Designing a nanobody against a Flavobacteriales M1 peptidase

The target is a peptidase M1 membrane alanine aminopeptidase domain-containing protein from Flavobacteriales.

Target sequence, possibly a single domain: MDQYIKGANMIHTIRQVINNDEKFRQILLGMNTDFYHKIVTSKQVEDYISKKAGIDFSLVFDQYLRTTQIPQLEYEQKGNQLKFRWNNTIKNFRMPVKLKSHSTHIAPTQEWQTITLANDKAVEIDDNYYIEVLKK

Starting nanobody, numbered sequentially: QVQLQESGGGLVQAGGSLRLSCAASGSISGIYFMTWYRQAPGKQREWVATMDSDGITNYASSVEGRFTLSRDNAKNTVYLQMNSLKPEDTAVYYCNLLLGASDYWGQGTQVTVSS

Backbone model:
């Protein structure tokens, strides 16, 4: 996988989890200012983003930067019942995912969960996450 | 940095009720999920119920109709009202908060339902 494409896709995923584009923009601007003419480690950049976002992205960074695996969201829909889990993740990986079809978020774990949707409209996962989707 | 404080566990006879509380320290905003899990001796941890930041609740089939989530936003606290308790509900109940991608866990509170 191309490192630039993987890095860009990870950053878009972080943007989506932050769910506040002004805050995301300020984080990017702050990095340009605070790291200007400095040699920084990957860990320093990761910590900066997490601190400024107020969200601990350490498991997200570990997943994308320290493994070759892309999280796979496995799901099955029967009417308004949605069953889902993560595959291909590090232990304890957590990340919310938006269902654009229902304008709501889910919080998968590696274990199966079932939720009741507001209606039986076919689920559509928001496209802005660097994940694979496996519909059953 | 968030800390979770669970309370409300105890010993109750079958058919009885308990209310568990999970209080979060600090301000919580944005996308989050407050989840209860439970773990009985010798068994794997199982999902019980989740409330999202929009207040939408979902329940495991084993507790649906008997357990109810609610929240008090002023206190950053989620409650699990457990009615019609059965001996198989006996477990340590853990509160979990997923705030964005930040995953916080409480220490657990014991619920024991005697026959």
């Amino acid at each position: 996988m191309d490192q630039y494409i993987k890095g860009a896709n990870m950053i878009h995923t972080i943007r989506q989890v932050i769910n506040n584009d002004e805050k995301f923009r300020q984080i990017l601007l702050g990095m340009n200012t605070d790291f200007y003419h400095k040699i920084v480690t990957s860990k320093q950049v990761e910590d900066y983003i997490s601190k400024k976002a107020g969200i601990d992205f350490s498991l997200v960074f570990d997943q994308y930067l320290r493994t070759t695996q892309i999280p796979q969201l496995e799901y099955e829909q029967k009417g308004n019942q949605l069953k889902f889990r993560w595959n291909n993740t590090i232990k304890n990986f957590r990340m919310p995912v938006k269902l654009k079809s229902h304008s709501t978020h889910i919080a998968p774990t590696q274990e199966w969960q079932t939720i009741t949707l507001a209606n039986d409209k076919a689920v559509e996962i928001d496209d802005n996450y660097y994940i694979e989707v496996l519909k059953k | 940095q968030v800390q979770l404080q669970e309370s409300g566990g105890g010993l109750v006879q079958a058919g009885g009720s308990l209310r568990l509380s999970c209080a979060a320290s600090g301000s919580i905003s944005g996308i989050y999920f407050m989840t209860w899990y439970r773990q009985a001796p010798g068994k794997q941890r199982e999902w019980v119920a989740t409330m999202d930041s929009d207040g939408i609740t979902n329940y495991a089939s084993s507790v649906e109709g008997r357990f109810t989530l609610s929240r008090d936003n002023a206190k950053n606290t989620v409650y699990l009202q457990m009615n019609s308790l059965k001996p198989e509900d006996t477990a340590v109940y853990y509160c979990n908060l997923l705030l964005g991608a930040s995953d916080y866990w409480g220490q657990g509170t014991q619920v024991t339902v005697s026959s």

All structures and binding effects described here are computed, with nothing measured.

Q: What happens when the binder takes Phe33Val in CDR1 and Leu99Met in CDR3?

A: This design is predicted to bind more tightly and becomes the current lead. Phe33 rests against target Pro96, His105, Ile106 and Ala107, while the smaller valine keeps only His105 and Ala107. Either residue at 99 just grazes target Ile55. Binder Asp52 gains a hydrogen bond to the target's His105 backbone, and binder Trp47 and Ile56 add packing, though binder Asn58 loses its bond to target Thr116. The binder may be settling differently, but neither change can be credited alone.

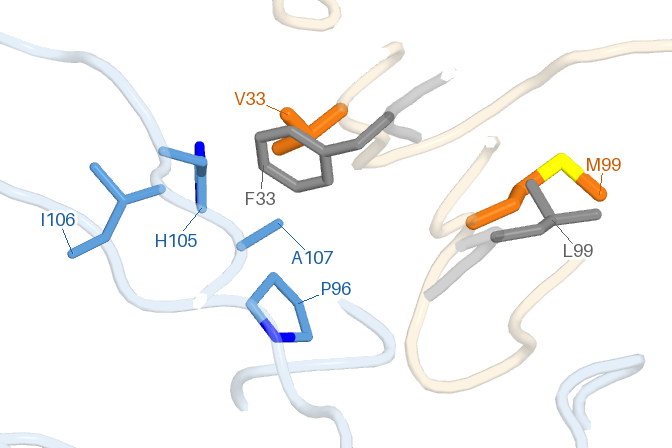
Phe33Val and Leu99Met with target Pro96, His105, Ile106 and Ala107; old side chains are gray, new ones orange and target residues blue. Throughout, dashed lines are the polar contacts of just the one model drawn; the text goes by what most predictions agree on, which may be fewer bonds.

Q: How do Tyr59Gln in CDR2 and Asp103Gln in CDR3 fare?

A: Computed binding goes down sharply, with no reliable placement of the binder. In the lead, Tyr59 forms a backbone hydrogen bond with target Thr116, and Asp103 forms a salt bridge with target Arg94. Glutamine is neutral, so losing that charge pair is a plausible cause.

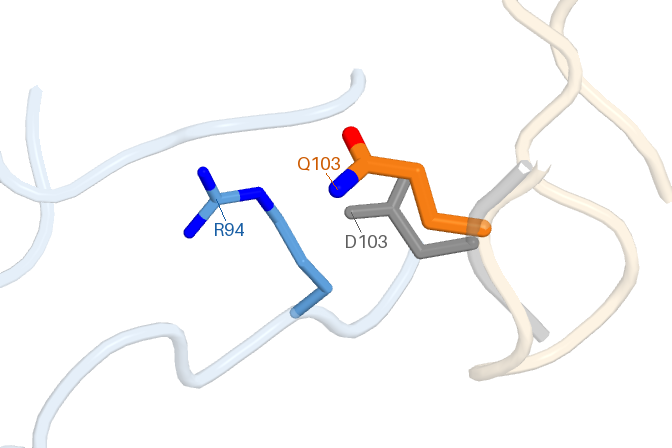
Asp103Gln with target Arg94.

Q: What about Ile31Val in CDR1 with Asp52Asn in CDR2?

A: The pair is expected to reduce affinity. Valine keeps isoleucine's contacts with target Asn19, Pro96 and His105. Asn52 preserves the hydrogen bonds to target Thr104 and the His105 backbone but stops packing against Thr104, while binder Asn58 regains its bond to target Thr116. These small differences do not clearly explain the decline.

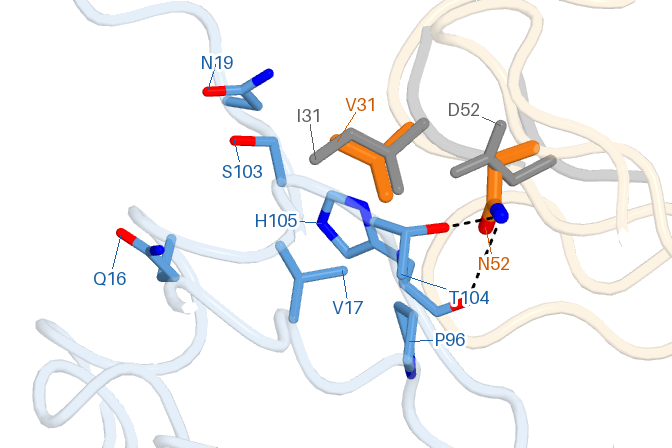
Ile31Val and Asp52Asn with target Asn19, Pro96, Thr104 and His105.

Q: What follows from Ile31Arg together with Asn58Asp in CDR2?

A: They are predicted to be very damaging, and no convincing complex forms in the model. Arginine brings a long, charged side chain to where Ile31 meets target Pro96 and His105, and aspartate adds a charge where Asn58 lies against target Ile115 and Thr116. Either could be responsible.

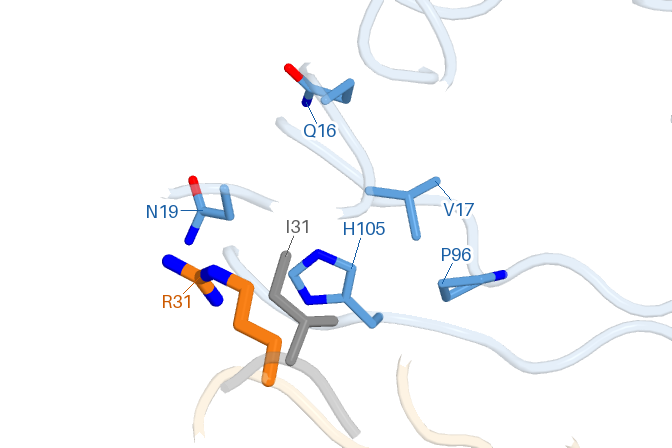
Ile31Arg overlaid on the lead's structure, with target Asn19, Pro96 and His105.

Q: What does Leu98His in CDR3 do?

A: It is predicted to destabilize the complex greatly, leaving the binder's position uncertain. Leu98 nestles against target Arg94, Met95, Pro96 and Ala107. This largely nonpolar patch probably suits an aliphatic side chain better than a rigid, polar ring.

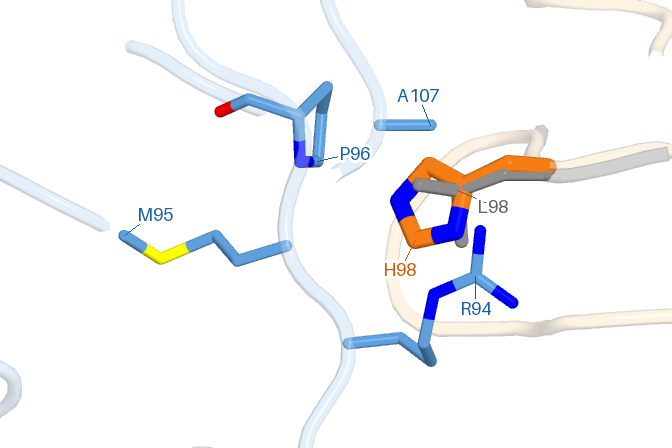
Leu98His overlaid on the lead's structure, with target Arg94, Met95, Pro96 and Ala107.

Q: How does the binder respond to Ile31Met plus Leu98Arg?

A: It is predicted to bind far more weakly, and its new contacts cannot be read reliably. Methionine replaces a branched side chain beside target Asn19 and Pro96, while arginine puts a positive charge near target Arg94. Repulsion is plausible, but this design does not separate the changes.

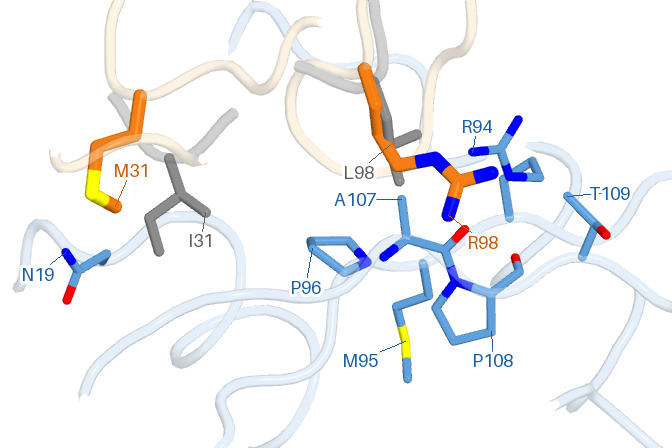
Ile31Met and Leu98Arg overlaid on the lead's structure, with target Asn19, Arg94, Pro96 and Ala107.

Q: What comes of Val33Lys with Asp52Leu?

A: Computed binding falls steeply, with no dependable bound arrangement. Lysine adds length and charge where Val33 touches target His105 and Ala107. Leucine's side chain cannot make the hydrogen bonds that Asp52 forms with target Thr104 and His105. Both changes may contribute.

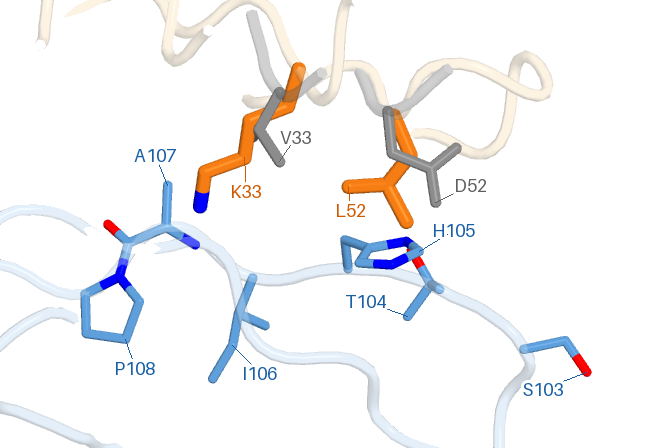
Val33Lys and Asp52Leu overlaid on the lead's structure, with target Thr104, His105 and Ala107.

Q: And Leu98Arg by itself?

A: This is expected to reduce affinity greatly, and again the binder cannot be placed with confidence. The arginine is therefore enough without Ile31Met. As with histidine, a polar group seems poorly suited to the patch around target Met95 and Pro96, and target Arg94 may also repel it.

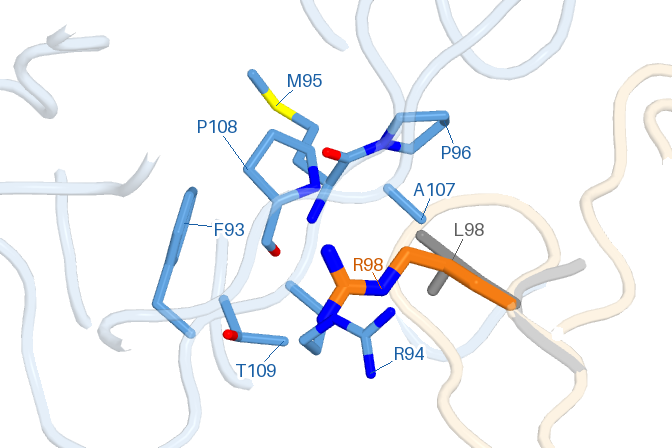
Leu98Arg overlaid on the lead's structure, with target Arg94, Met95, Pro96 and Ala107.

Q: What is the effect of Asp54Leu in CDR2 and Ser102Gln in CDR3?

A: The combination is predicted to be strongly destabilizing and gives no trustworthy structure of the complex. In the lead, Asp54 only brushes target Ser103, and Ser102 hydrogen bonds to the backbone of target Asp56. These modest contacts do not explain so large a loss.

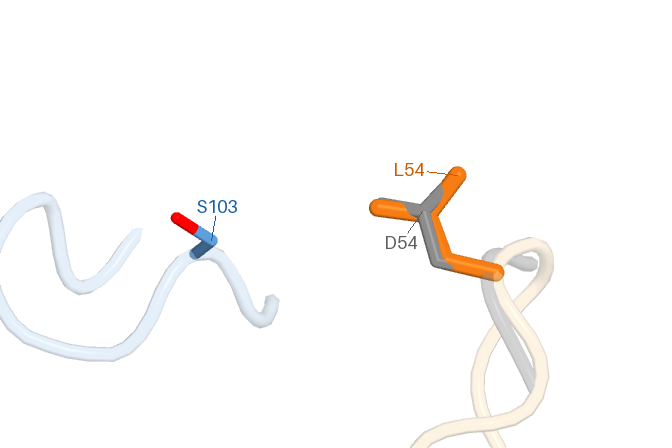
Asp54Leu overlaid on the lead's structure, with target Ser103.

Q: How does Ile31Tyr fare?

A: This design is predicted to bind much more weakly, with its binding geometry unresolved. The tyrosine ring may be too bulky for the space that isoleucine occupies among target Asn19, Pro96 and His105.

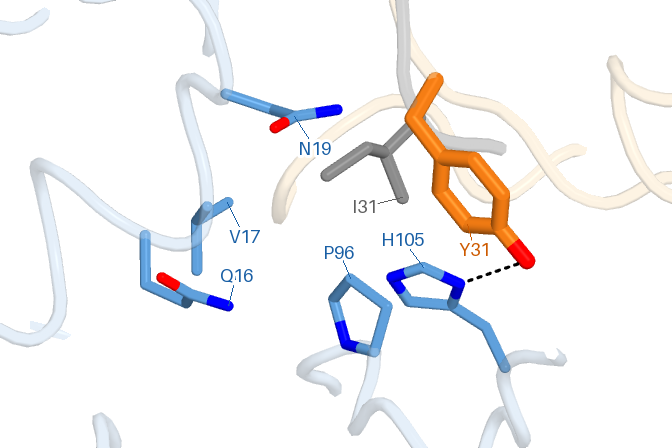
Ile31Tyr with target Val17, Asn19, Pro96 and His105.

Q: What happens with Ile31Gln and Asn58Ser?

A: Computed binding goes down. Gln31 leaves target Asn19, keeps Pro96 and His105, and reaches Gln16 and Val17. It hydrogen bonds to target His105 and Tyr129, and its backbone pairs with that of Val17. Ser58, however, gives up packing against target Ile115 and Thr116. Binder Trp47, Asn96 and Ala101 also lose their respective interactions with target Thr114, Arg94 and Phe57. These losses may outweigh the gains.

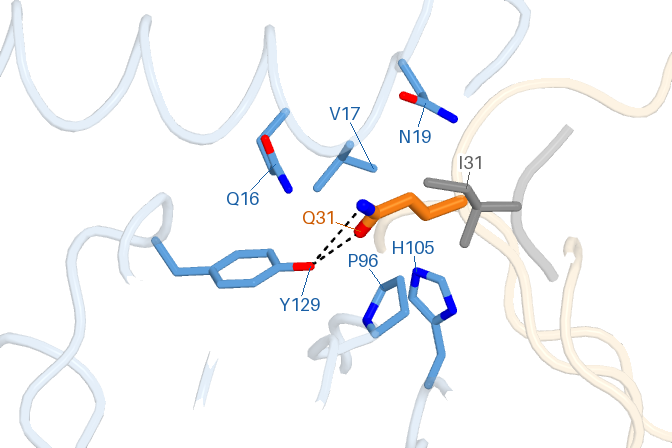
Ile31Gln with target Gln16, Val17, Pro96, His105 and Tyr129.

Q: What does Ile31Thr do?

A: It is expected to enhance affinity and joins Val33 and Met99 in the current lead. Thr31 keeps target Pro96 and His105 and trades Asn19 for Val17, whose backbone it hydrogen bonds through both its hydroxyl and its own backbone. Threonine probably suits this spot because it is compact and can satisfy a polar backbone group. Binder Asp52 shifts its bonding from target Thr104 toward His105, binder Trp47 exchanges target Thr114 for Thr116, and binder Tyr59 loses its backbone bond to that residue.

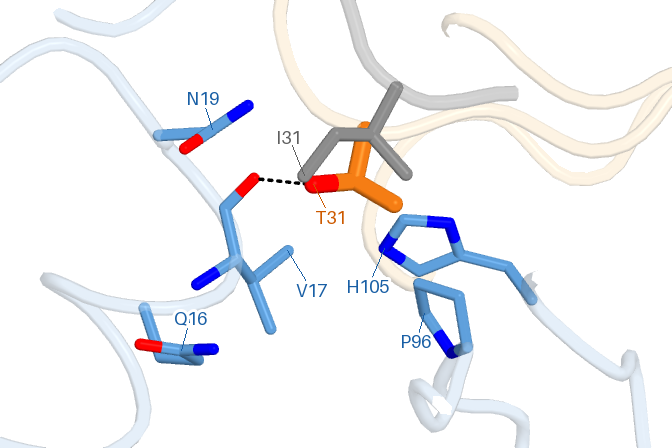
Ile31Thr with target Val17, Asn19, Pro96 and His105.

Q: What about Asp103Gln alone, on this lead?

A: The change is predicted to be severely damaging. Asp103 packs against target Arg94 and forms a salt bridge with it, whereas glutamine makes only glancing contact. With no other change involved, this points to the charge pair as an anchor of the interface.

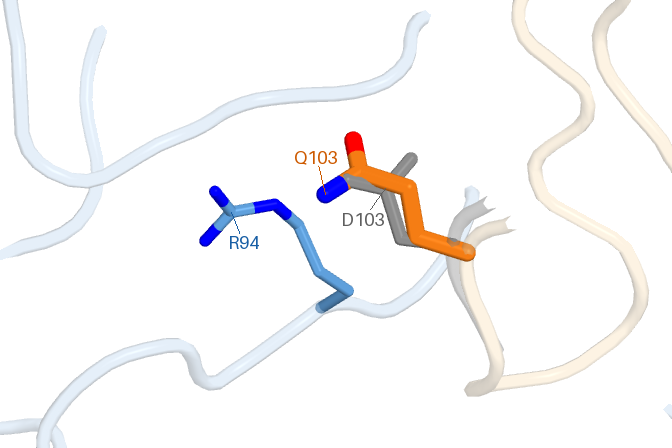
Asp103Gln with target Arg94.

Q: How does the binder respond to Val33Asn?

A: Computed binding drops a long way, and the model finds no clear way to seat the binder. Asparagine is close to valine in size, which suggests that packing against target His105 and Ala107 needs a nonpolar side chain.

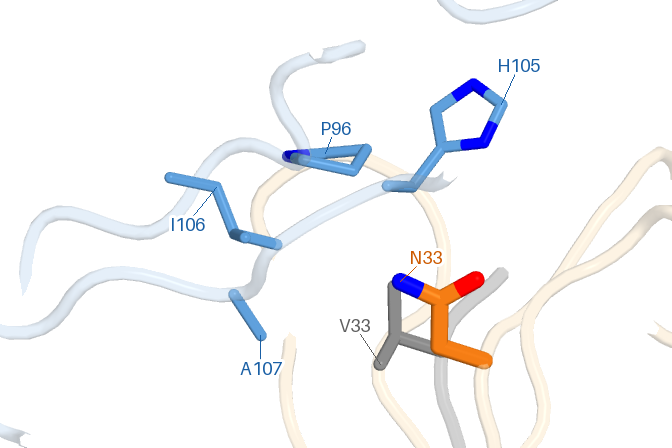
Val33Asn overlaid on the lead's structure, with target Pro96, His105, Ile106 and Ala107.

Q: What comes of Leu98Met with Ser102Gly?

A: Together they are predicted to stabilize the complex, and both enter the current lead. Methionine keeps leucine's contacts with target Arg94, Met95, Pro96 and Ala107. Glycine loses serine's hydrogen bond to target Asp56, but binder Ala101 now bonds to that residue, backbone to backbone. Binder Val33 and Met99 gain packing against target Ile106 and Ile55, respectively. Added flexibility may let CDR3 fit more closely, though each change's share is unknown.

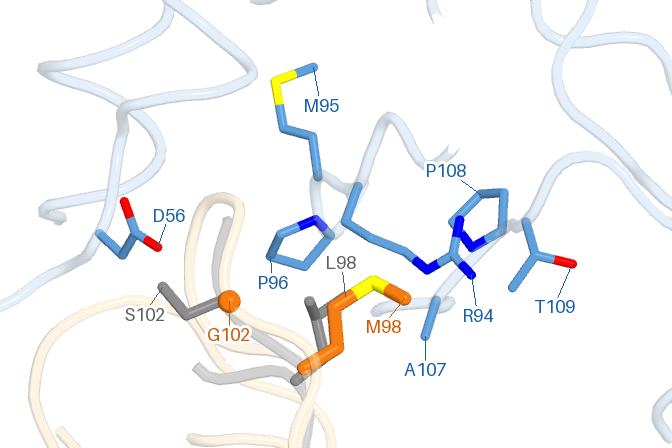
Leu98Met and Ser102Gly with target Asp56, Arg94, Met95, Pro96 and Ala107.

The best design overall carries Ile31Thr, Phe33Val, Leu98Met, Leu99Met and Ser102Gly. It is predicted to bind far more tightly than the starting nanobody, with a confidently modelled interface.

Final sequence: QVQLQESGGGLVQAGGSLRLSCAASGSISGTYVMTWYRQAPGKQREWVATMDSDGITNYASSVEGRFTLSRDNAKNTVYLQMNSLKPEDTAVYYCNLMMGAGDYWGQGTQVTVSS

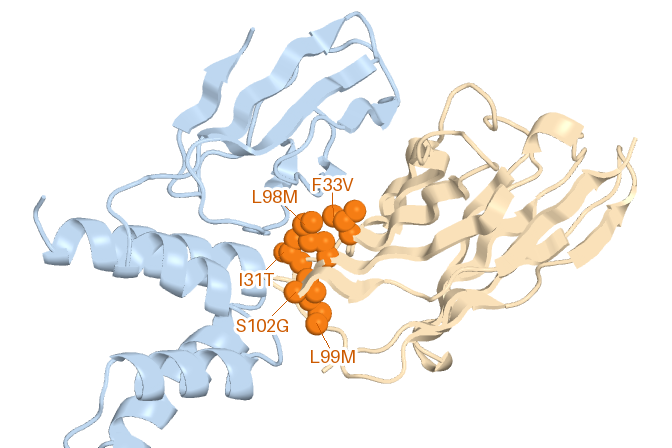
The whole final complex, with the target pale blue, the binder pale orange and side chains that differ from the start as orange spheres.

Against this target, the predictions favor a CDR3 with aspartate at 103 to pair with target Arg94, and methionine or leucine at 98 to cover the patch around target Pro96. Glycine at binder position 102 does well alongside Met98. In CDR1 they favor compact residues: threonine at 31 to bond with the target backbone at Gln16 and Val17, and nonpolar valine at 33 against target His105, Ile106 and Ala107.

In support, binder Asp52 hydrogen bonds to target His105, and binder Asn58 to target Thr104 and Thr116. Both look worth keeping, although neither is changed in isolation. The binder's framework also takes part, with Trp47 against target Ile115 and Thr116, and Tyr37 bonded to target Gln113.

The predictions argue most directly against giving the binder histidine or arginine at 98, neutral glutamine at 103, polar asparagine at 33 or bulky tyrosine at 31.